A minibinder against a Brevibacillus lipoyl-binding domain-containing protein

The target sequence, from a Brevibacillus lipoyl-binding domain-containing protein, was: MPIAVKVPKLGSSVKSGVLVRWLKEVGSFVAEGEAIAEIETEKITLDVEAPATGMIMIHYVSEEEIFSLDAVIALIEAV

The starting design, a 90-residue minibinder, was: QTIKELLEIILKSPDANETALSEFINQLREFIEEVEKSPAKEDERIKMYLAALEILIDMIQNSDSKKEKKQLAKNAAIVHERLEEEVAAQ

Backbone model:
Amino acid sequence: MPIAVKVPKLGSSVKSGVLVRWLKEVGSFVAEGEAIAEIETEKITLDVEAPATGMIMIHYVSEEEIFSLDAVIALIEAV
Amino acid sequence: QTIKELLEIILKSPDANETALSEFINQLREFIEEVEKSPAKEDERIKMYLAALEILIDMIQNSDSKKEKKQLAKNAAIVHERLEEEVAAQ
């Protein structure tokens, strides 16, 4: 069952961020709560955590790419 | 190697090469069938890779975007490589 990965809401004034790096590759198995991406915004830098235990099947955003914080950045095939 | 060769053709075309993409999908489906006929299909990790490949193939076939098809094919090839490695480890 595919589960979308999104950045947690950071308030209404922050609209975009940079994907600094992927911590887990496509095809990697991850546990719920495991850090999978590092994001930078004008306010803070944060890790995005896996919302479910499963396997990362898609990266939608490339490293160093500016993206909308409303976007889905990855899909996980959940257990 | 055929899947990697087909991916290279797909990615290098200004438009997604539909013949190469169709054969790419066919090769993935043939590999899925091969795994499903073997004891490897019972492994929980292999089940996850098989499910992911089926979803990616479906997404490729339902996409209207040549750019999206290229990205999905790239992801599918990576998942296929991981599945191949996992099957070999059985």

The site lay mostly on the target's strands, where Phe29, Met55, Met57 and Ile58 formed a hydrophobic surface, with the acidic Glu25 and Glu77 nearby. The binder covered it with helices 3 and 4. Every structure and outcome here came from a model's prediction, not from an experiment. Each candidate was made from, and compared with, the best design so far, called the parent.

1. With A51R+E54T installed, the binder was predicted to be far superior. On helix 3, Ala51 had only grazed the target's Glu77, whereas the long, positively charged Arg51 formed a salt bridge with it. Position 54 made no lasting contact as either glutamate or threonine. The salt bridge was the likelier source of the gain, although the two substitutions were not separated. This candidate became the parent.

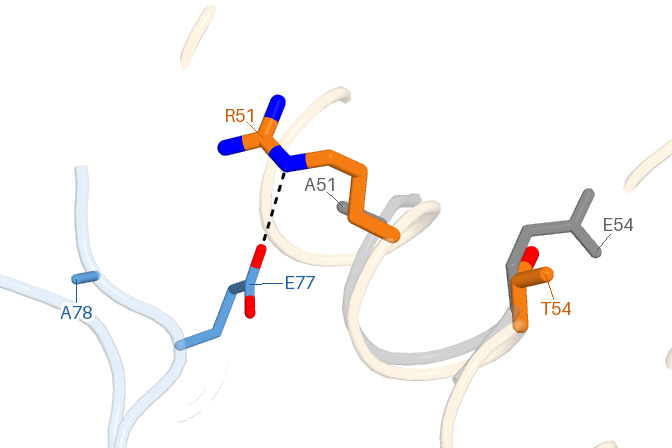
A51R+E54T is shown with old side chains in gray, new ones in orange, and the target's Glu77 and Ala78 in blue. The close-ups each come from a single predicted structure, whose polar contacts are dashed; a bond that most other predictions lack is treated as absent in the text.

2. R51I+N75E in the binder greatly weakened predicted binding, and the parent stayed. Arg51 had paired with the target's Glu77, while Asn75 on helix 4 had rested against the target's Ile58 and hydrogen-bonded to the backbone of its His59. The candidate could not be placed reliably. Removing a positive charge and adding a negative one probably suited this acidic target poorly, but the blame could not be divided.

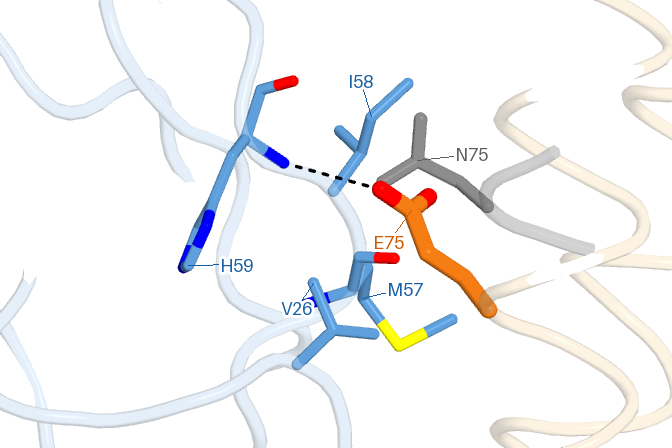
N75E is shown beside the target's Val26, Met57, Ile58 and His59.

3. For M48I, the computed result was a large gain in binding over the parent. Met48 on helix 3 had touched the target's Phe29, Gly54, Glu77 and Val79, and Ile48 kept all but Gly54. Nearby, the binder's Arg51 gained a hydrogen bond to the backbone of target Ala78, and its Ala52 settled against target Glu77. The shorter, branched side chain may have let the helix sit closer. M48I was carried forward.

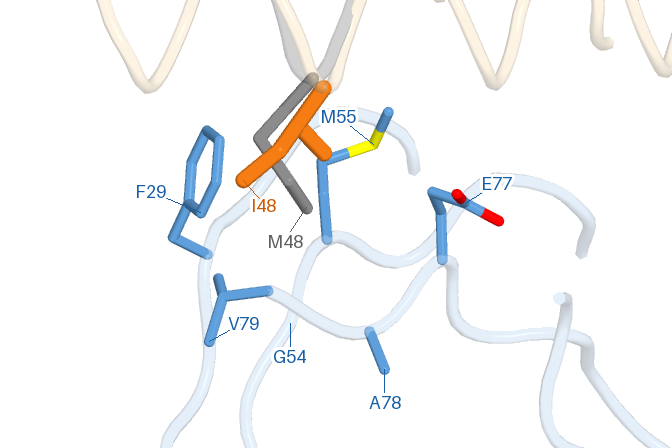
M48I is shown among the target's Phe29, Gly54, Met55, Glu77, Ala78 and Val79.

4. With R45Y, the binder's modelled hold on the target loosened. Arg45 on helix 3 had lain against the target's Phe29, and Tyr45 did likewise, while the binder's Val79 gained contact with target Met55. These contacts did not explain the loss, though arginine's positive charge may have mattered near an acidic target. Arg45 was retained.

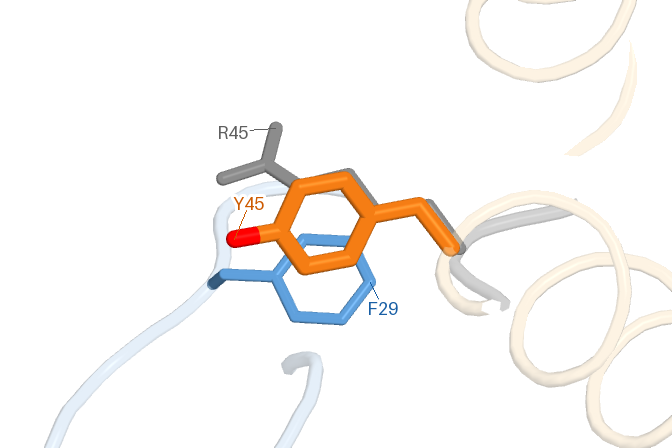
R45Y is shown next to the target's Phe29.

5. Next came R51D, which sharply lowered the predicted affinity relative to the parent. Arg51 had supplied both the salt bridge to target Glu77 and the hydrogen bond to the backbone of target Ala78. With aspartate, no dependable binding arrangement emerged. A short, negative side chain would presumably lose both interactions and repel the glutamate as well. The substitution was dropped.

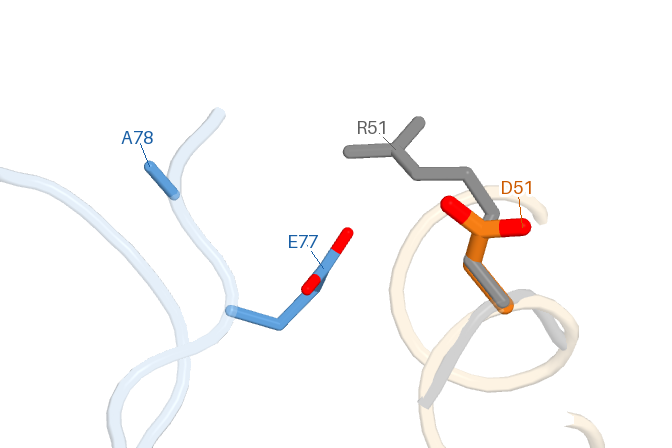
R51D is shown laid onto the parent's pose, near the target's Glu77 and Ala78.

6. Candidate R45E was predicted to be strongly affinity-lowering, and the parent stood. Unlike arginine, Glu45 kept no steady contact with the target's Phe29. The effects reached further: the binder's Tyr49 lost its packing against target Gly27, and its Gln71 lost both packing and a backbone hydrogen bond with target Tyr60. Reversing the charge may have shifted the whole binder on this acidic surface.

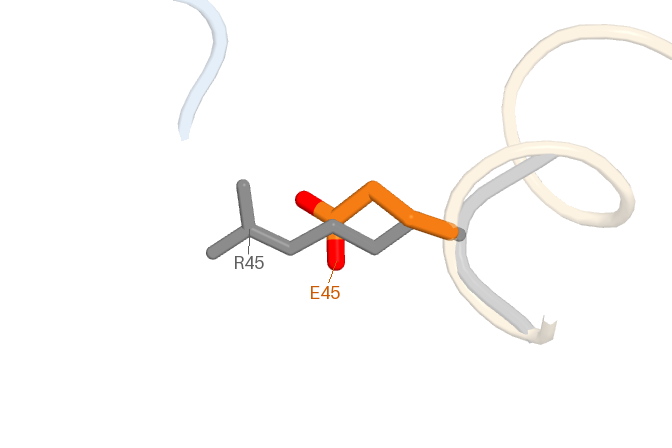
R45E is shown with the parent laid onto the new pose and no target residue near enough to draw.

7. With I55L installed, the binder was expected to be about equivalent to the parent. Ile55 on helix 3 had nestled against the target's Pro2 and Met57, and Leu55 met the same partners. This spot apparently accepted either branching pattern in a hydrophobic side chain of that size. The parent kept Ile55.

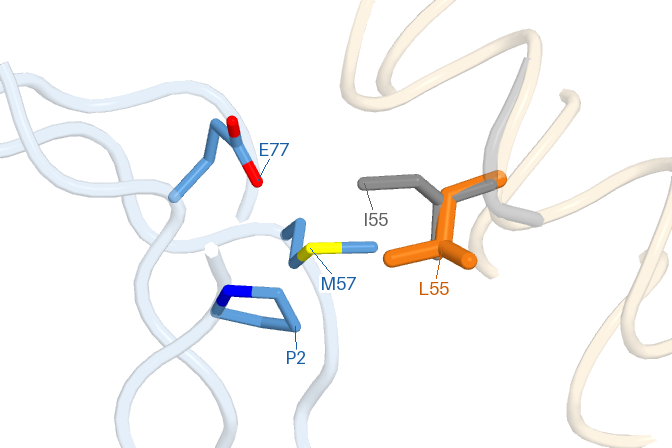
I55L is shown with the target's Pro2, Met57 and Glu77.

8. I48N in the binder severely weakened computed binding. Ile48 had fitted against the target's Phe29, Glu77 and Val79, whereas the asparagine candidate found no convincing placement. Asparagine is not much smaller, but its amide needs hydrogen-bond partners, which phenylalanine and valine side chains cannot readily offer. Polarity was therefore the likely problem, and Ile48 stayed.

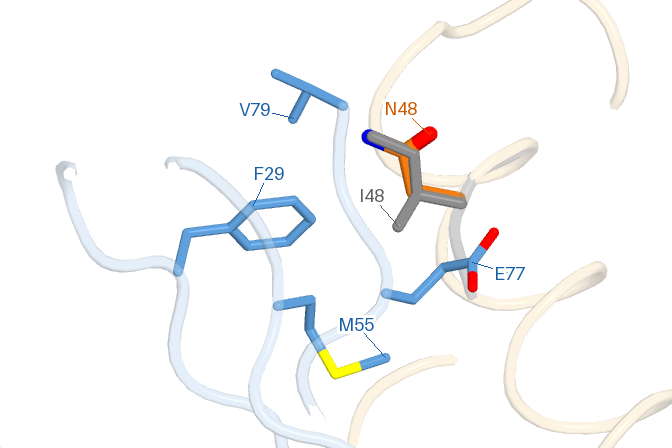
I48N is shown laid onto the parent's pose, among the target's Phe29, Met55, Glu77 and Val79.

9. For R45L, the predicted result was a large loss of binding relative to the parent. Arg45 had leaned on the target's Phe29, but with leucine the position of the binder became uncertain. Hydrophobicity alone was evidently insufficient. Taken with tyrosine and glutamate, this suggested a preference for a long side chain with a flat end to lay against the ring, ideally positively charged. Arg45 remained.

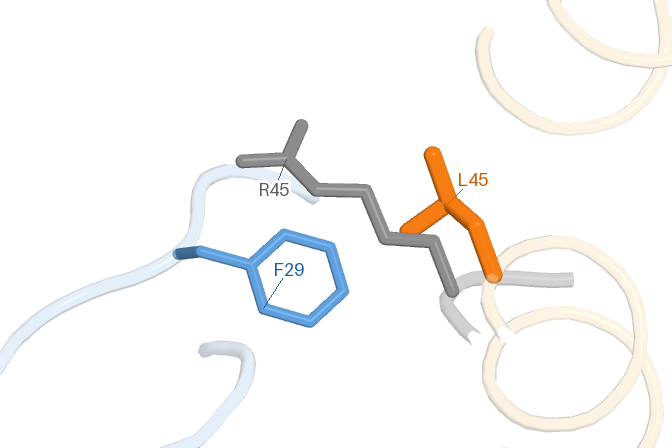
R45L is shown beside the target's Phe29.

10. With N75D+R82I, the binder's predicted hold loosened greatly, and neither substitution was kept. On helix 4, Asn75 had touched target Ile58 and hydrogen-bonded to the backbone of target His59. Arg82 had formed a salt bridge with target Glu25 and rested on target Gly27. No trustworthy pose emerged for the candidate. Aspartate lacks asparagine's side-chain hydrogen-bond donor, and isoleucine cannot form a salt bridge, so either or both could have been responsible.

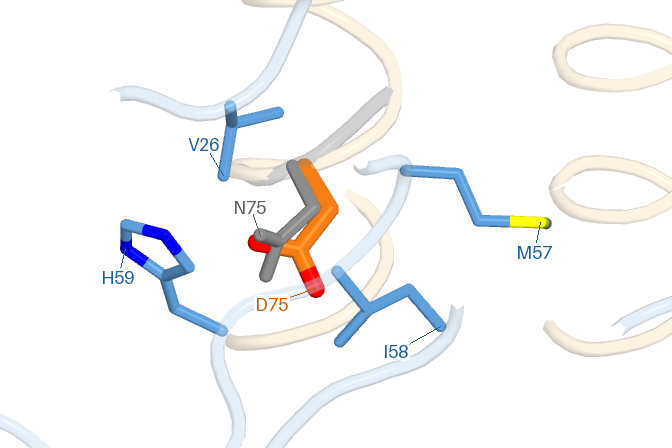
N75D is shown laid onto the parent's pose, near the target's Val26, Met57, Ile58 and His59.

11. Next came V79G, which left the computed affinity far below the parent's. The binder's Val79, on helix 4, had only brushed the target's Val26, Met55 and Met57, and glycine made no persistent contact. Such light contacts hardly explained so large a loss. Glycine may have destabilized the helix or left a hollow at the interface. The valine was retained.

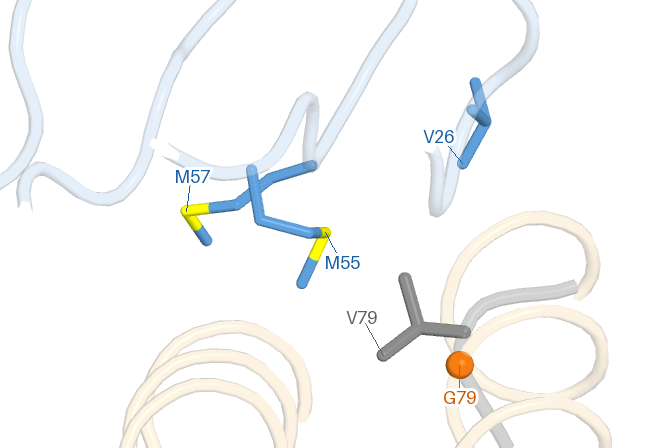
V79G is shown facing the target's Val26, Met55 and Met57.

12. Candidate Q71I was predicted to be affinity-enhancing. Gln71 on helix 4 had touched the target's Tyr60 and hydrogen-bonded to its backbone. Ile71 gave up that bond but kept the packing, and the binder's Val79 gained contact with target Met57. A nonpolar neighbor for the tyrosine may have been worth more than a hydrogen bond that competed with water. This candidate became the parent.

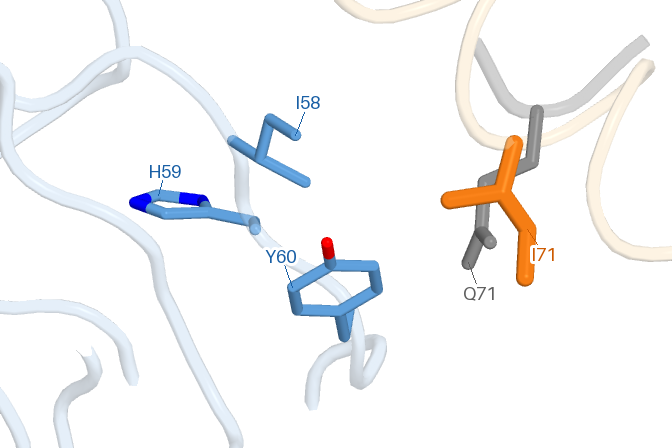
Q71I is shown with the target's Ile58, His59 and Tyr60.

13. With I55L+L56N installed, the binder was modelled as far inferior, and the parent stayed. On helix 3, position 55 moved from the target's Pro2 and Met57 to its Ile58. Leu56 had covered target Met57 and Ile58, whereas Asn56 hydrogen-bonded to the backbone of that methionine. New contacts appeared, including a salt bridge from binder Lys67 to target Glu65, but the binder's Ile48, Arg51 and Ala52 lost contacts with the target's Val79, Ala78 and Glu77, respectively. Since I55L alone had been neutral in an earlier parent, the polar Asn56 probably drove this rearrangement.

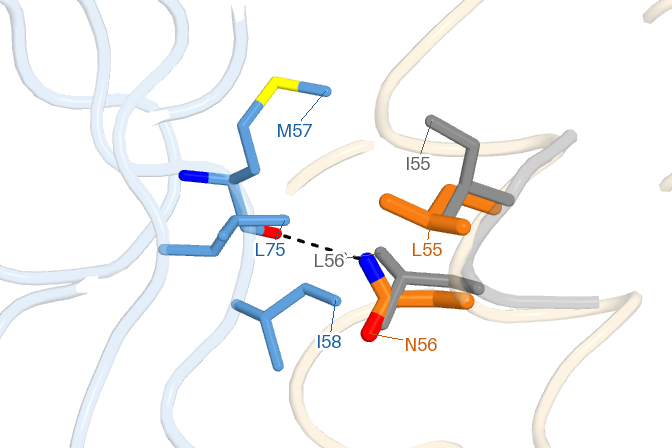
I55L+L56N is shown with the parent laid onto the new pose, near the target's Met57, Ile58 and Leu75.

14. A52I in the binder greatly weakened predicted binding. Ala52 on helix 3 had sat against the target's Met57 and Glu77, and the isoleucine candidate could not be positioned with confidence. Where a methyl group already reached the target, a bulkier side chain probably pushed the surfaces apart. Ala52 was kept.

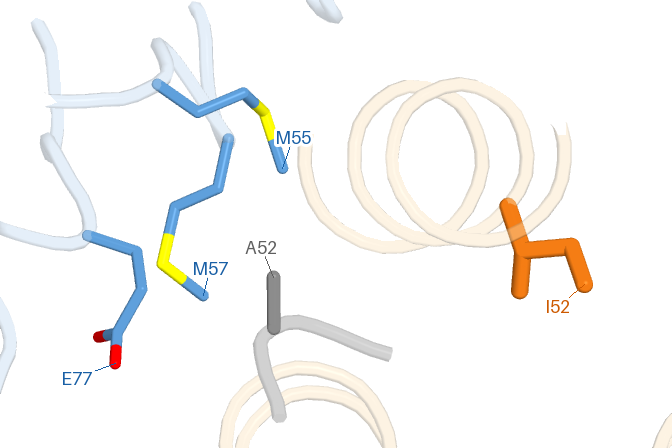
A52I is shown laid onto the parent's pose, against the target's Met55, Met57 and Glu77.

15. For L72M, the computed result was near parity with the parent in binding. Leu72 on helix 4 had only skimmed the target's Ile58, and Met72 made no stable contact. Exchanging similar hydrophobic residues at the margin of the interface seemed to matter little, and the parent was unchanged.

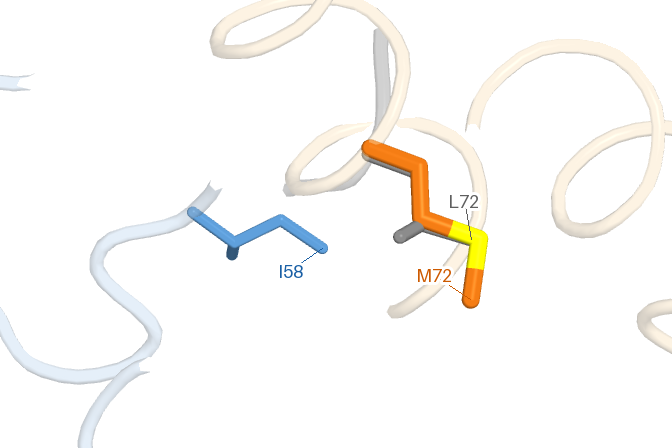
L72M is shown near the target's Ile58.

16. With I78T, the binder's predicted hold was essentially unchanged. Both Ile78 and Thr78, on helix 4, lay against the target's Val26. Threonine shares isoleucine's branching near the backbone and retains a methyl group, which may have been all this loop contact required. Ile78 stayed.

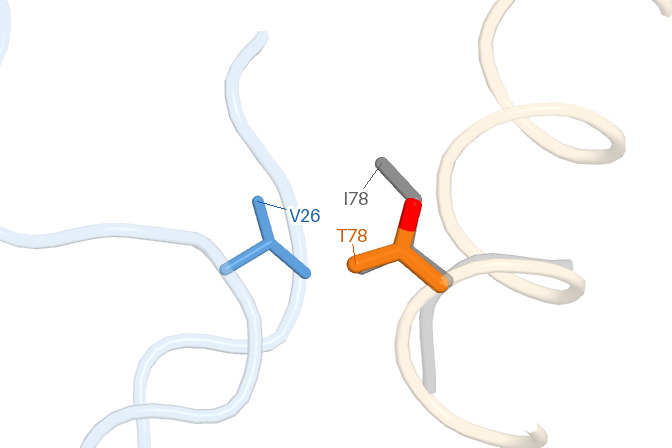
I78T is shown beside the target's Val26.

17. Next came I48V+L56F, which neither clearly raised nor lowered the predicted affinity. Like the residues they replaced, Val48 touched the target's Phe29, Glu77 and Val79, and Phe56 covered its Met57 and Ile58. The binder's Ala52 lost contact with target Glu77, and the binder's Val79 switched from target Met57 to Met55. Both positions seemed to tolerate another hydrophobic shape, although opposing effects could have cancelled. Neither substitution was carried forward.

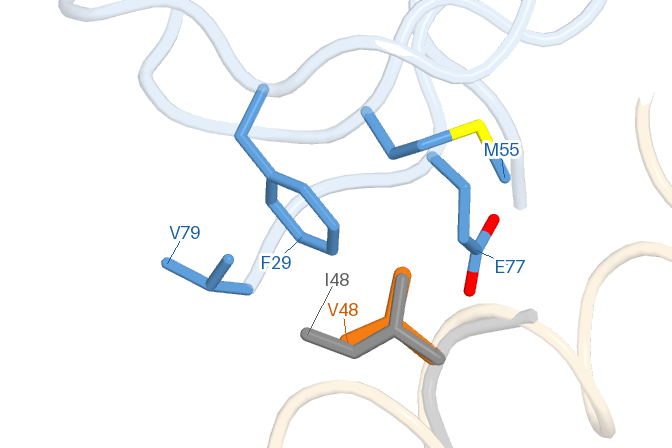
I48V is shown among the target's Phe29, Met55, Glu77 and Val79.

The best design overall was candidate 12, which carried M48I+A51R+E54T+Q71I. It was predicted to bind far better than the start, with a confidently modelled interface.

Its sequence was: QTIKELLEIILKSPDANETALSEFINQLREFIEEVEKSPAKEDERIKIYLRALTILIDMIQNSDSKKEKKILAKNAAIVHERLEEEVAAQ

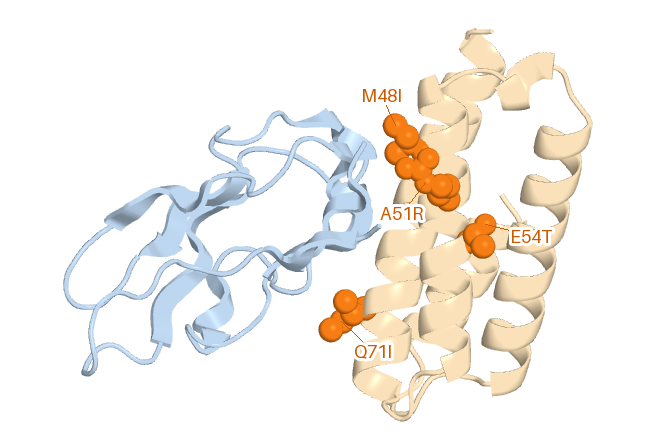
The whole final complex is shown with the target in pale blue, the binder in pale orange, and the side chains of M48I+A51R+E54T+Q71I as orange spheres.

The predictions favored a binder with a close hydrophobic fit and arginines around it. On helix 3, that meant a branched nonpolar residue at 48 against target Phe29, a small alanine at 52, and hydrophobic residues at 55 and 56 over target Met57. Arg45 was preferred beside target Phe29 and Arg51 opposite target Glu77. The binder's Tyr49 and Met59 also lay in the interface but were never varied.

On helix 4, the predictions favored isoleucine at 71 against target Tyr60, and valine over glycine at 79. The binder's Asn75 and Arg82 seemed worth keeping, though each was changed only alongside another substitution, while positions 72 and 78 tolerated the replacements tried. The changes to avoid were acidic residues at 45, 51 and possibly 75, tyrosine or leucine at 45, a polar amide at 48 and probably 56, bulk at 52, and glycine at 79.